# Editing a minibinder against UPF0215 protein Nst1_065

The target is UPF0215 protein Nst1_065, from Nanoarchaeota.

Target sequence: MDIKREIRILGIDDGYFDRNKDKYTIIVGVIMRGSLQIDGILSNKIEIDGFDINDRIIEMIKRTKHYDQLRIIATNGISFGGFNLIDFEYLYNELEIPIISFVRKRPNINKFIEAIKHTKDYEKRLEIVKKYPEPKSYKTEYGTLYFQYYGLEYNDVINIIKLTSVHSRIPEPIRVAHLIAMGITKGYSRGKP

Starting binder sequence: SEEEAEEELEEAIEKLESVLRKARRNEAPALTSDDAFEEALIQAANNVMRSKRVVEAFRRRRR

In silico complex, binder last:
Amino acid sequence: MDIKREIRILGIDDGYFDRNKDKYTIIVGVIMRGSLQIDGILSNKIEIDGFDINDRIIEMIKRTKHYDQLRIIATNGISFGGFNLIDFEYLYNELEIPIISFVRKRPNINKFIEAIKHTKDYEKRLEIVKKYPEPKSYKTEYGTLYFQYYGLEYNDVINIIKLTSVHSRIPEPIRVAHLIAMGITKGYSRGKP
Amino acid sequence: SEEEAEEELEEAIEKLESVLRKARRNEAPALTSDDAFEEALIQAANNVMRSKRVVEAFRRRRR
Repeated sequence: MDIKREIRILGIDDGYFDRNKDKYTIIVGVIMRGSLQIDGILSNKIEIDGFDINDRIIEMIKRTKHYDQLRIIATNGISFGGFNLIDFEYLYNELEIPIISFVRKRPNINKFIEAIKHTKDYEKRLEIVKKYPEPKSYKTEYGTLYFQYYGLEYNDVINIIKLTSVHSRIPEPIRVAHLIAMGITKGYSRGKP
Repeated sequence: SEEEAEEELEEAIEKLESVLRKARRNEAPALTSDDAFEEALIQAANNVMRSKRVVEAFRRRRR
């Protein structure tokens, strides 16, 4: 992949929710030129512990005038609105855009599987998890970043990290998506994803 | 100065939060349904990013 300084990257995070009161939360997408400038802000609504995250991402991307310019989708983890789970292959097949999910902590697949077994329809979630790419890692100057990816190569992911991890381990498009999502749902944009 | 840069960052964050509160109160359309609001949000978010870079530049010089 040819990774230019101004490559268009979409960062995605979800908003705050109260599991006892809320049925839905939001997702926010931020389109940036690398880590330089925000070109667009997208949003959609997802069901807490639902199965609609992938379709809601596809919807908001296909509606934007920026779709043809997007080269990378970067998500804050694989789990949104609780256990609404990213499906890497489905997203890639529908959008033809590589997907990278980033986390700060080393994933523990066995603990994740145990957690999803407490949800309704957990067998459907397990089918999604079974197809997940093996997590990889990269040591940045801000600490180790863990990620899963589909539709691009390891070295391309490293180049994306180097381009976008300018204030912390977390790529800038995700950090900005977090600020906006928290600002909408909590009223304050402070805090780290 | 670094102090001035940090003050500008704080002001930019407050402005972004003010714009986002309009979305919460339903006094402005949702993020994707009003071009004027979307543009204001993009501008406020970009200002936070630019202000943060200035603060980080001063912090790197101290190291």

All structures and binding effects here are computed, and would need experiments to confirm them.

## Trial 1: Lys52 to Glu

Lys52, in the binder's third helix, rests against target His167 and Arg175, bringing two positive charges together. With Glu in its place, predicted binding is greatly improved.

Glu52 forms a salt bridge with target Arg175, and binder Pro29 gains a backbone hydrogen bond to target Ser43. Turning repulsion into attraction probably outweighs the cost of lying near the target's acidic Glu172. The edit is carried forward.

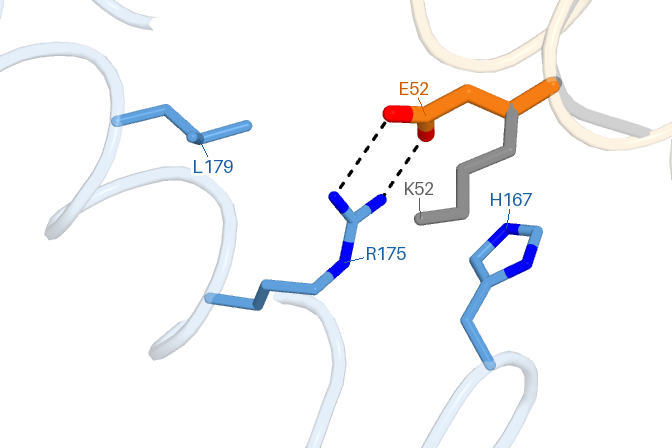
Lys52 to Glu, with the old side chain gray, the new one orange, and target His167, Arg175 and Leu179 blue. Only one of the repeated predictions is pictured each time, with dashes for its possible hydrogen bonds; the discussion ignores those that don't recur across predictions.

## Trial 2: Arg24 to Lys

Arg24, in the binder's first helix, touches target Ile184 and Gly187 and hydrogen bonds to the Ile184 backbone. Changing it to Lys leaves predicted binding about the same.

Lys24 only grazes target Ile184 and Thr185, suggesting that the arginine's contacts are dispensable. The edit is not kept.

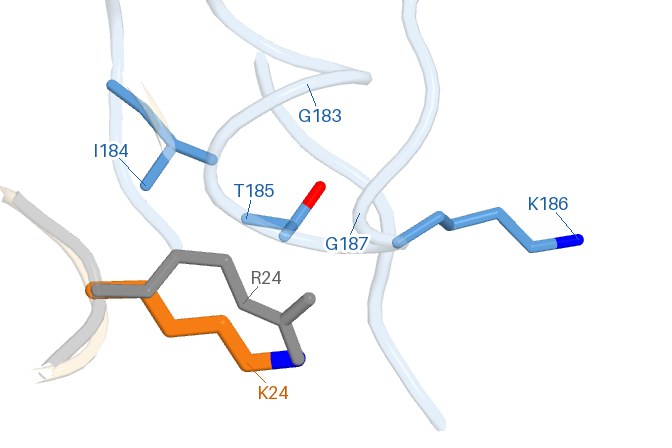
Arg24 to Lys, beside target residues Gly183 through Gly187.

## Trial 3: Glu17 to Tyr

Binder Glu17, also in the first helix, hydrogen bonds to the backbone of target Ser189. For the Tyr variant, the computed result is parity with the best design so far.

Tyr17 retains that bond and lies against target Tyr188, but the added contact apparently contributes little. Glu17 stays.

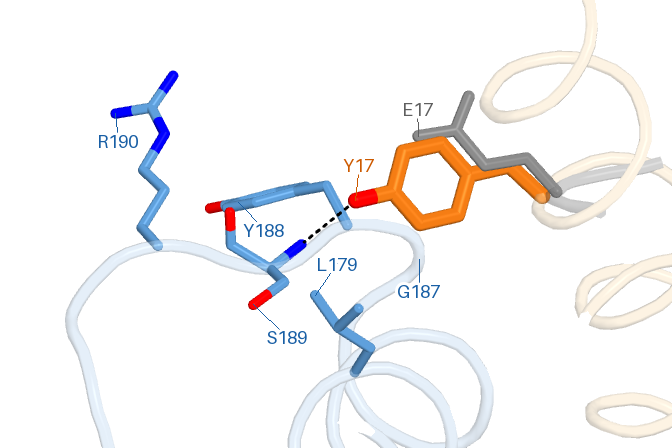
Glu17 to Tyr, with target Tyr188, Ser189 and Arg190.

## Trial 4: Glu10 to Ser, Arg24 to Thr, Pro29 to Leu and Met49 to Tyr

Binder Glu10 forms a salt bridge with target Arg190, Arg24 and Pro29 bond to target Ile184 and Ser43 respectively, and Met49 nestles against target Met32, Ile38 and Val176. Carrying all four edits, the binder is expected to bind much like the best design so far.

Ser10 loses the salt bridge, while Thr24 and Leu29 preserve the hydrogen bonds. Tyr49 trades target Ile38 for Ser35, Leu36 and Glu172, and binder Leu31 loses its packing. Gains may offset losses, but the effects cannot be separated. None of the edits is kept.

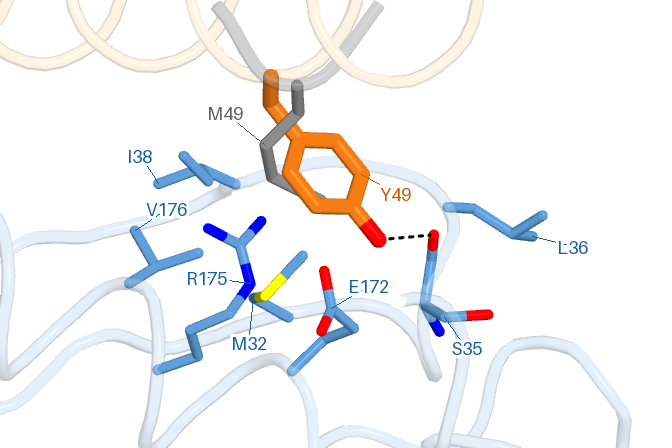
Met49 to Tyr, with target Met32, Ser35, Leu36, Ile38, Glu172 and Val176.

## Trial 5: Ala28 to Met

Ala28 sits in a binder loop and makes no lasting contact with the target. Changing it to Met is predicted to be neutral for binding.

Met28 merely brushes target Ile26 and Ser43, probably too lightly to matter. Ala28 stays.

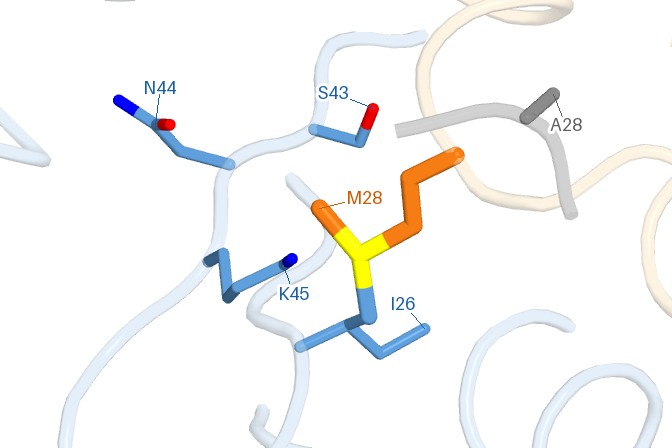
Ala28 to Met, near target Ile26 and Ser43.

## Trial 6: Glu52 to Thr

Binder Glu52 pairs with target Arg175. With Thr here, the binder is predicted to bind far less readily.

Thr52 touches target His167 and hydrogen bonds to Arg175, while binder Met49 loses contact with target Ile38 and Val176. A neutral hydrogen bond seems a poor substitute for a charge pair. Glu52 stays.

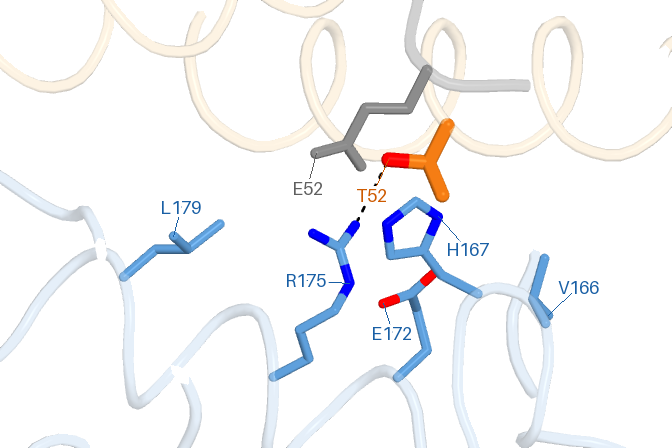
Glu52 to Thr, with target His167, Glu172 and Arg175.

## Trial 7: Glu17 to Asp, Glu38 to Trp, Leu41 to Ile and Arg60 to His

Binder Glu17 bonds to target Ser189. In the third helix, Glu38 grazes target Ile41, Leu41 rests against that same residue, and Arg60 hydrogen bonds to target Tyr142. Predicted binding under these edits is preserved.

Asp17 still bonds to target Ser189, Trp38 covers target Ile41, Ser43 and Ile184, and the binder's new Ile41 also reaches target Ile180. However, His60 makes no stable contact and binder Leu31 loses its packing, so the tryptophan may simply take over surface already used. The edits are dropped.

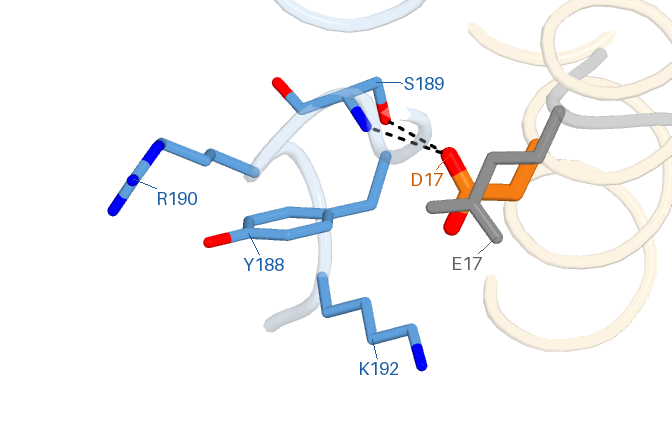
Glu17 to Asp, with target Tyr188, Ser189, Arg190 and Lys192.

## Trial 8: Arg24 to Met, Glu38 to Asn, Leu41 to Phe and Ile42 to Glu

Binder Arg24 contacts target Ile184, Glu38 and Leu41 lie by target Ile41, and Ile42 sits on the target strand bearing Ile38, Gly40 and Ile41. Together, the edits sharply weaken predicted binding.

No reliable bound arrangement emerges, so new contacts cannot be assigned. Placing a charge against a nonpolar patch at position 42 is a plausible cause, though no edit is isolated. All are discarded.

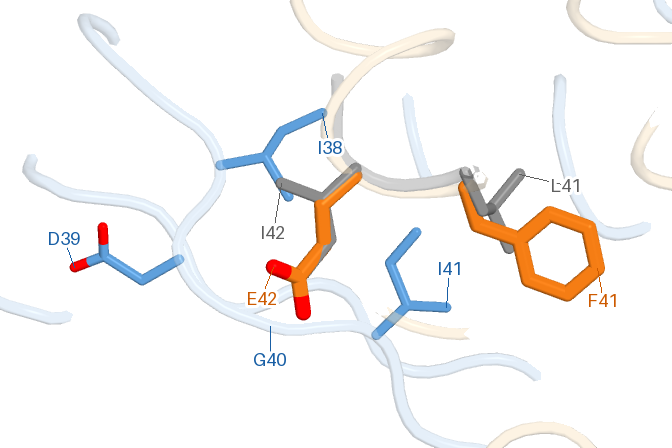
Ile42 to Glu and Leu41 to Phe, with target residues Ile38 through Ile41.

## Trial 9: Arg60 to Ala

Binder Arg60, near the end of the third helix, hydrogen bonds to target Tyr142. For the Ala variant, computed binding is on a par with the best design so far.

Ala60 no longer engages the target, which suggests that this bond is worth little. Arg60 stays.

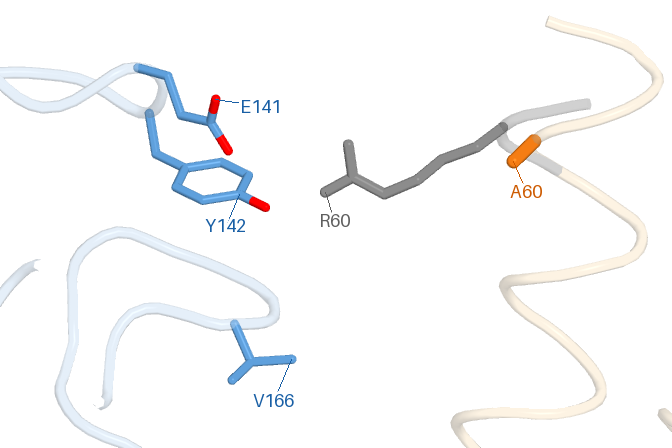
Arg60 to Ala, with target Glu141, Tyr142 and Val166.

## Trial 10: Leu41 to Asp

Binder Leu41 makes a hydrophobic contact with target Ile41. Carrying Asp instead, the binder is expected to be weaker than the best design so far.

Asp41 makes no stable contact, and the binder shifts on the target. A short, charged side chain probably cannot replace the nonpolar packing. Leu41 stays.

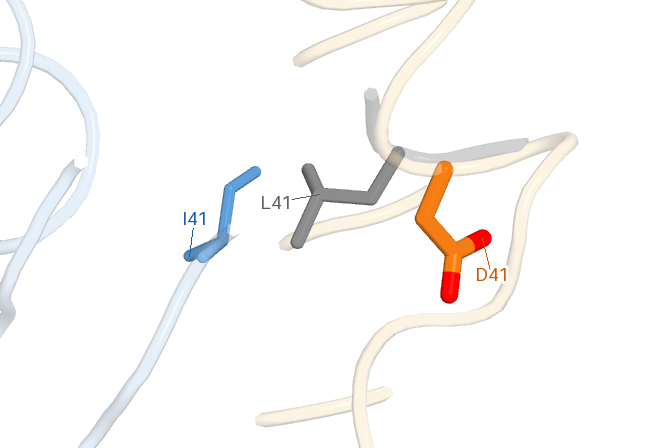
Binder Leu41 to Asp, beside target Ile41.

## Trial 11: Ala30 to Leu

Ala30, in the binder's second helix, lightly touches target Ser43. Changing it to Leu is neutral for predicted binding.

Leu30 reaches target Ile184 while binder Leu31 loses it, so one contact seems to replace another. Ala30 stays.

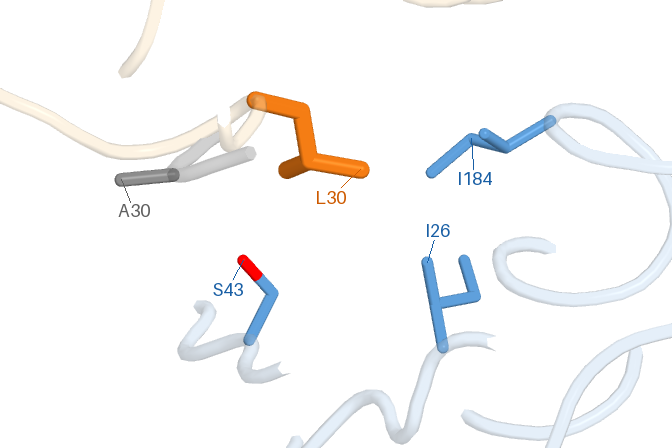
Ala30 to Leu, with target Ile26, Ser43 and Ile184.

## Trial 12: Leu41 to Val

Binder Leu41, which leans on target Ile41, becomes Val. The binder is predicted to bind about as before.

Val41 keeps the contact. Given the result with Asp, nonpolar character appears to matter more here than exact shape. Leu41 stays.

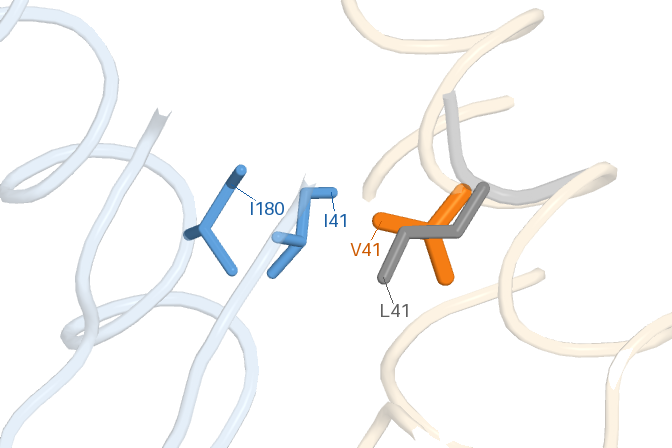
Binder Leu41 to Val, with target Ile41 and Ile180.

## Trial 13: Leu20 to Ile, Arg24 to Leu, Ile42 to Asn and Arg60 to Val

Binder Leu20 lies against Ile180, Gly183 and Ile184 on a target helix. Arg24 also meets target Ile184, Ile42 covers the strand around target Gly40, and Arg60 bonds to target Tyr142. Predicted binding under these edits is severely impaired.

The binder cannot be placed with confidence. As in trial 8, Ile42 becomes polar, making it a suspect, but both trials also make position 24 hydrophobic, and Ile20 may fit poorly. The edits are discarded.

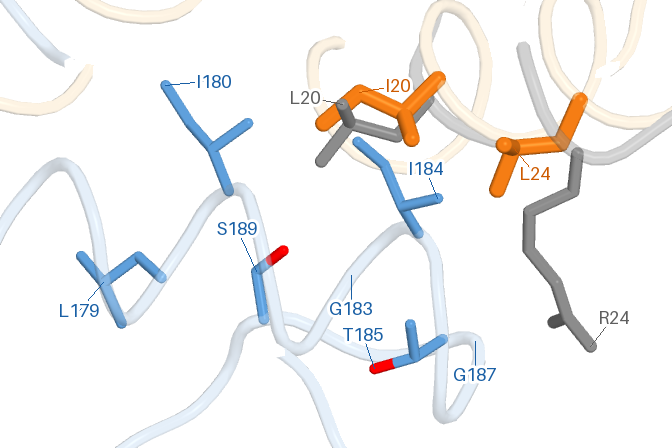
Leu20 to Ile and Arg24 to Leu, overlaid on the earlier design's pose, with target Ile180, Gly183, Ile184 and Gly187.

## Trial 14: Arg53 to Ala

Binder Arg53, in the third helix, hydrogen bonds to the backbone of target Ser35 and Leu36. Trimming it to Ala leaves predicted binding essentially unchanged.

Ala53 loses these bonds, which perhaps offer little advantage over bonds to water. Arg53 stays.

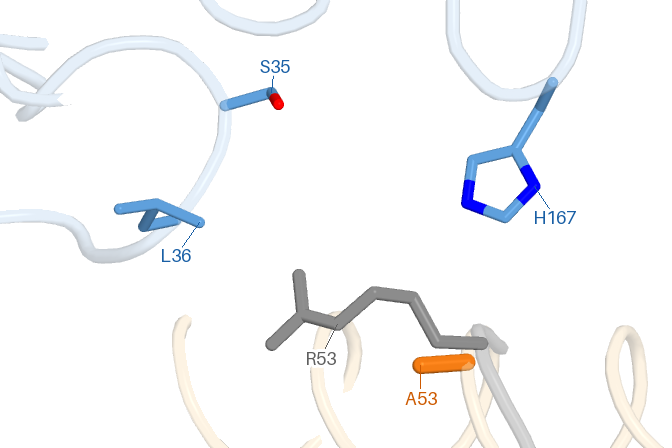
Arg53 to Ala, with target Ser35, Leu36 and His167.

## Trial 15: Glu52 to Phe

Binder Glu52, the partner of target Arg175, becomes Phe. The computed result is a large loss relative to the best design so far.

The model finds no dependable placement for this variant. As with Thr, removing the negative charge is the likely cause, and the ring's bulk may add to it. Glu52 stays.

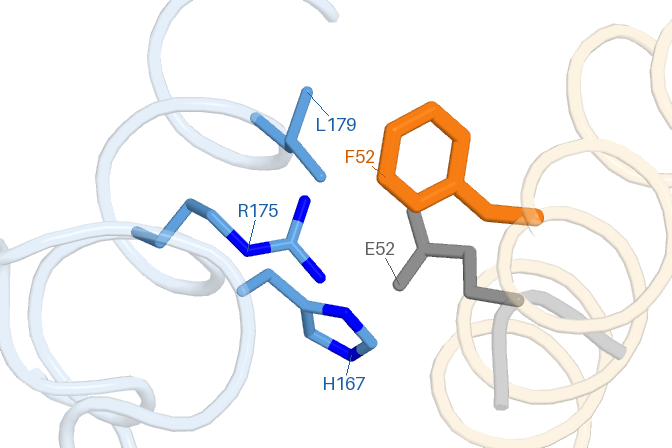
Glu52 to Phe, with target His167, Arg175 and Leu179.

## Trial 16: Arg24 to His

Binder Arg24 contacts target Ile184 and Gly187. Carrying His here, the binder is expected to differ little from the best design so far.

His24 keeps those contacts, including the backbone hydrogen bond, and also touches target Lys186. The position seems to accept varied polar side chains. Arg24 stays.

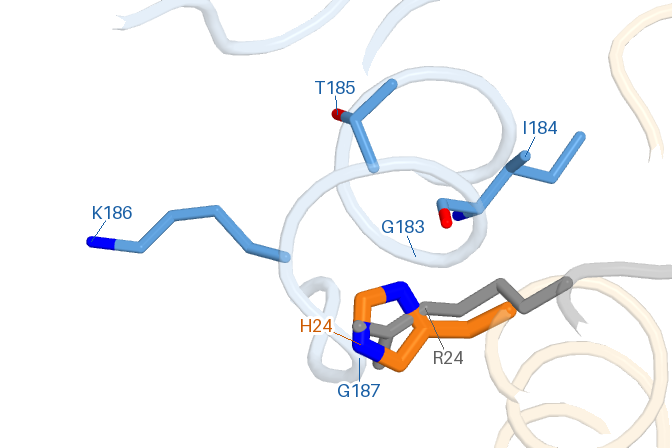
Arg24 to His, with target Ile184, Lys186 and Gly187.

## Trial 17: Arg24 to Trp

Binder Arg24, bonded to the backbone of target Ile184, becomes Trp. This edit is predicted to be unfavorable for binding.

Trp24 finds no lasting contact, and binder Glu17 loses its bond to target Ser189. That bond also disappears harmlessly with His24, and Lys24 manages with little contact, so poor accommodation of the bulky ring is the likelier cause. Arg24 stays.

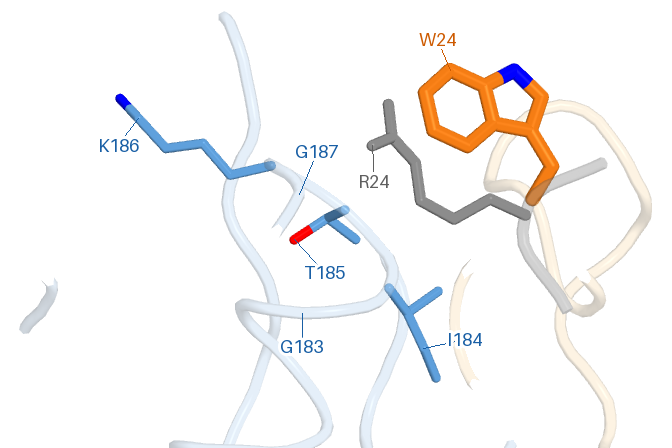
Arg24 to Trp, beside target residues Gly183 through Gly187.

## Trial 18: Asp34 to Ser, Glu38 to Arg, Glu39 to Arg and Met49 to Leu

Binder Asp34, in a loop, and Glu39, in the third helix, make no stable target contact. Glu38 grazes target Ile41, and Met49 touches target Met32, Ile38 and Val176. With these edits, the binder is predicted to bind more readily.

Ser34 and Arg39 remain unengaged, Arg38 still only grazes target Ile41, and Leu49 retains just target Ile38. The contacts do not explain the gain. A less negative overall charge might help, but no single edit can be credited. All four are carried forward.

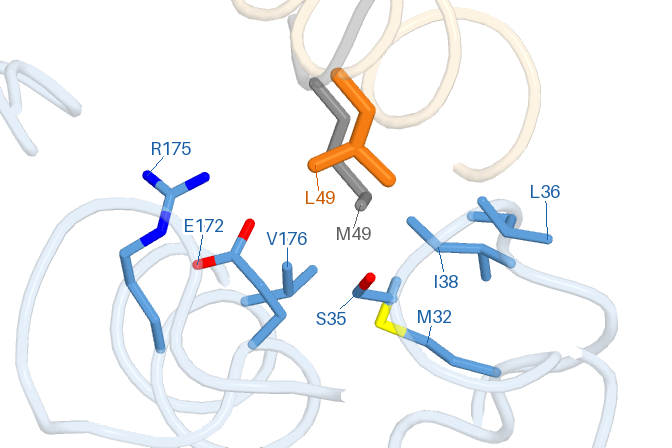
Met49 to Leu, with target Met32, Ile38 and Val176.

## The resulting design

The best design overall combines Lys52 to Glu with the four edits of trial 18. It is predicted to bind far better than the starting binder, and its interface is modelled with confidence.

Final binder sequence: SEEEAEEELEEAIEKLESVLRKARRNEAPALTSSDAFRRALIQAANNVLRSERVVEAFRRRRR

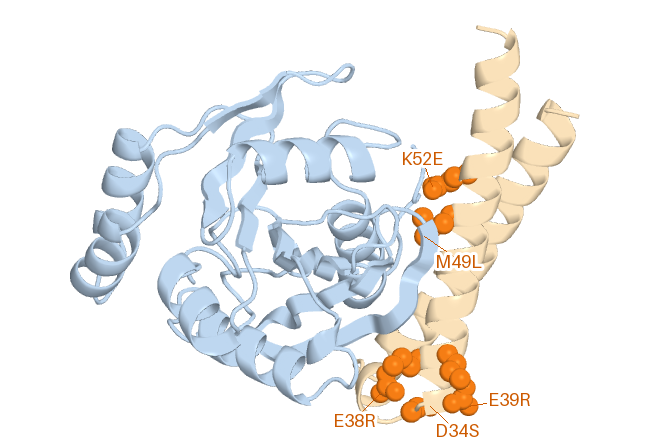
The final complex, with the target pale blue, the binder pale orange, and side chains that differ from the start as orange spheres.

## What this target wants from a binder

The predictions most clearly favor a negative charge at binder position 52, facing target Arg175. Glu fares far better there than Lys, Thr or Phe.

They also favor nonpolar side chains against the target strand from Ile38 to Ile41. Binder position 41 accepts Leu or Val but suffers with Asp. Ile42 is probably worth preserving, although it changes only alongside other edits. In the final model, binder Leu49 touches target Ile38 and Asn46 bonds to its backbone, while Leu20 and Leu31 cover target Ile184. Their individual contributions are untested.

Polar contacts elsewhere look more forgiving. Binder Glu10 and Glu17 both end up paired with target Arg190, yet each is replaceable in earlier variants, and either Arg53 or Arg60 can become Ala at little predicted cost. Position 24 accepts Arg, Lys or His. The predictions argue against losing the acid at 52, putting Asp at 41 or Trp at 24, and, more tentatively, making 42 polar.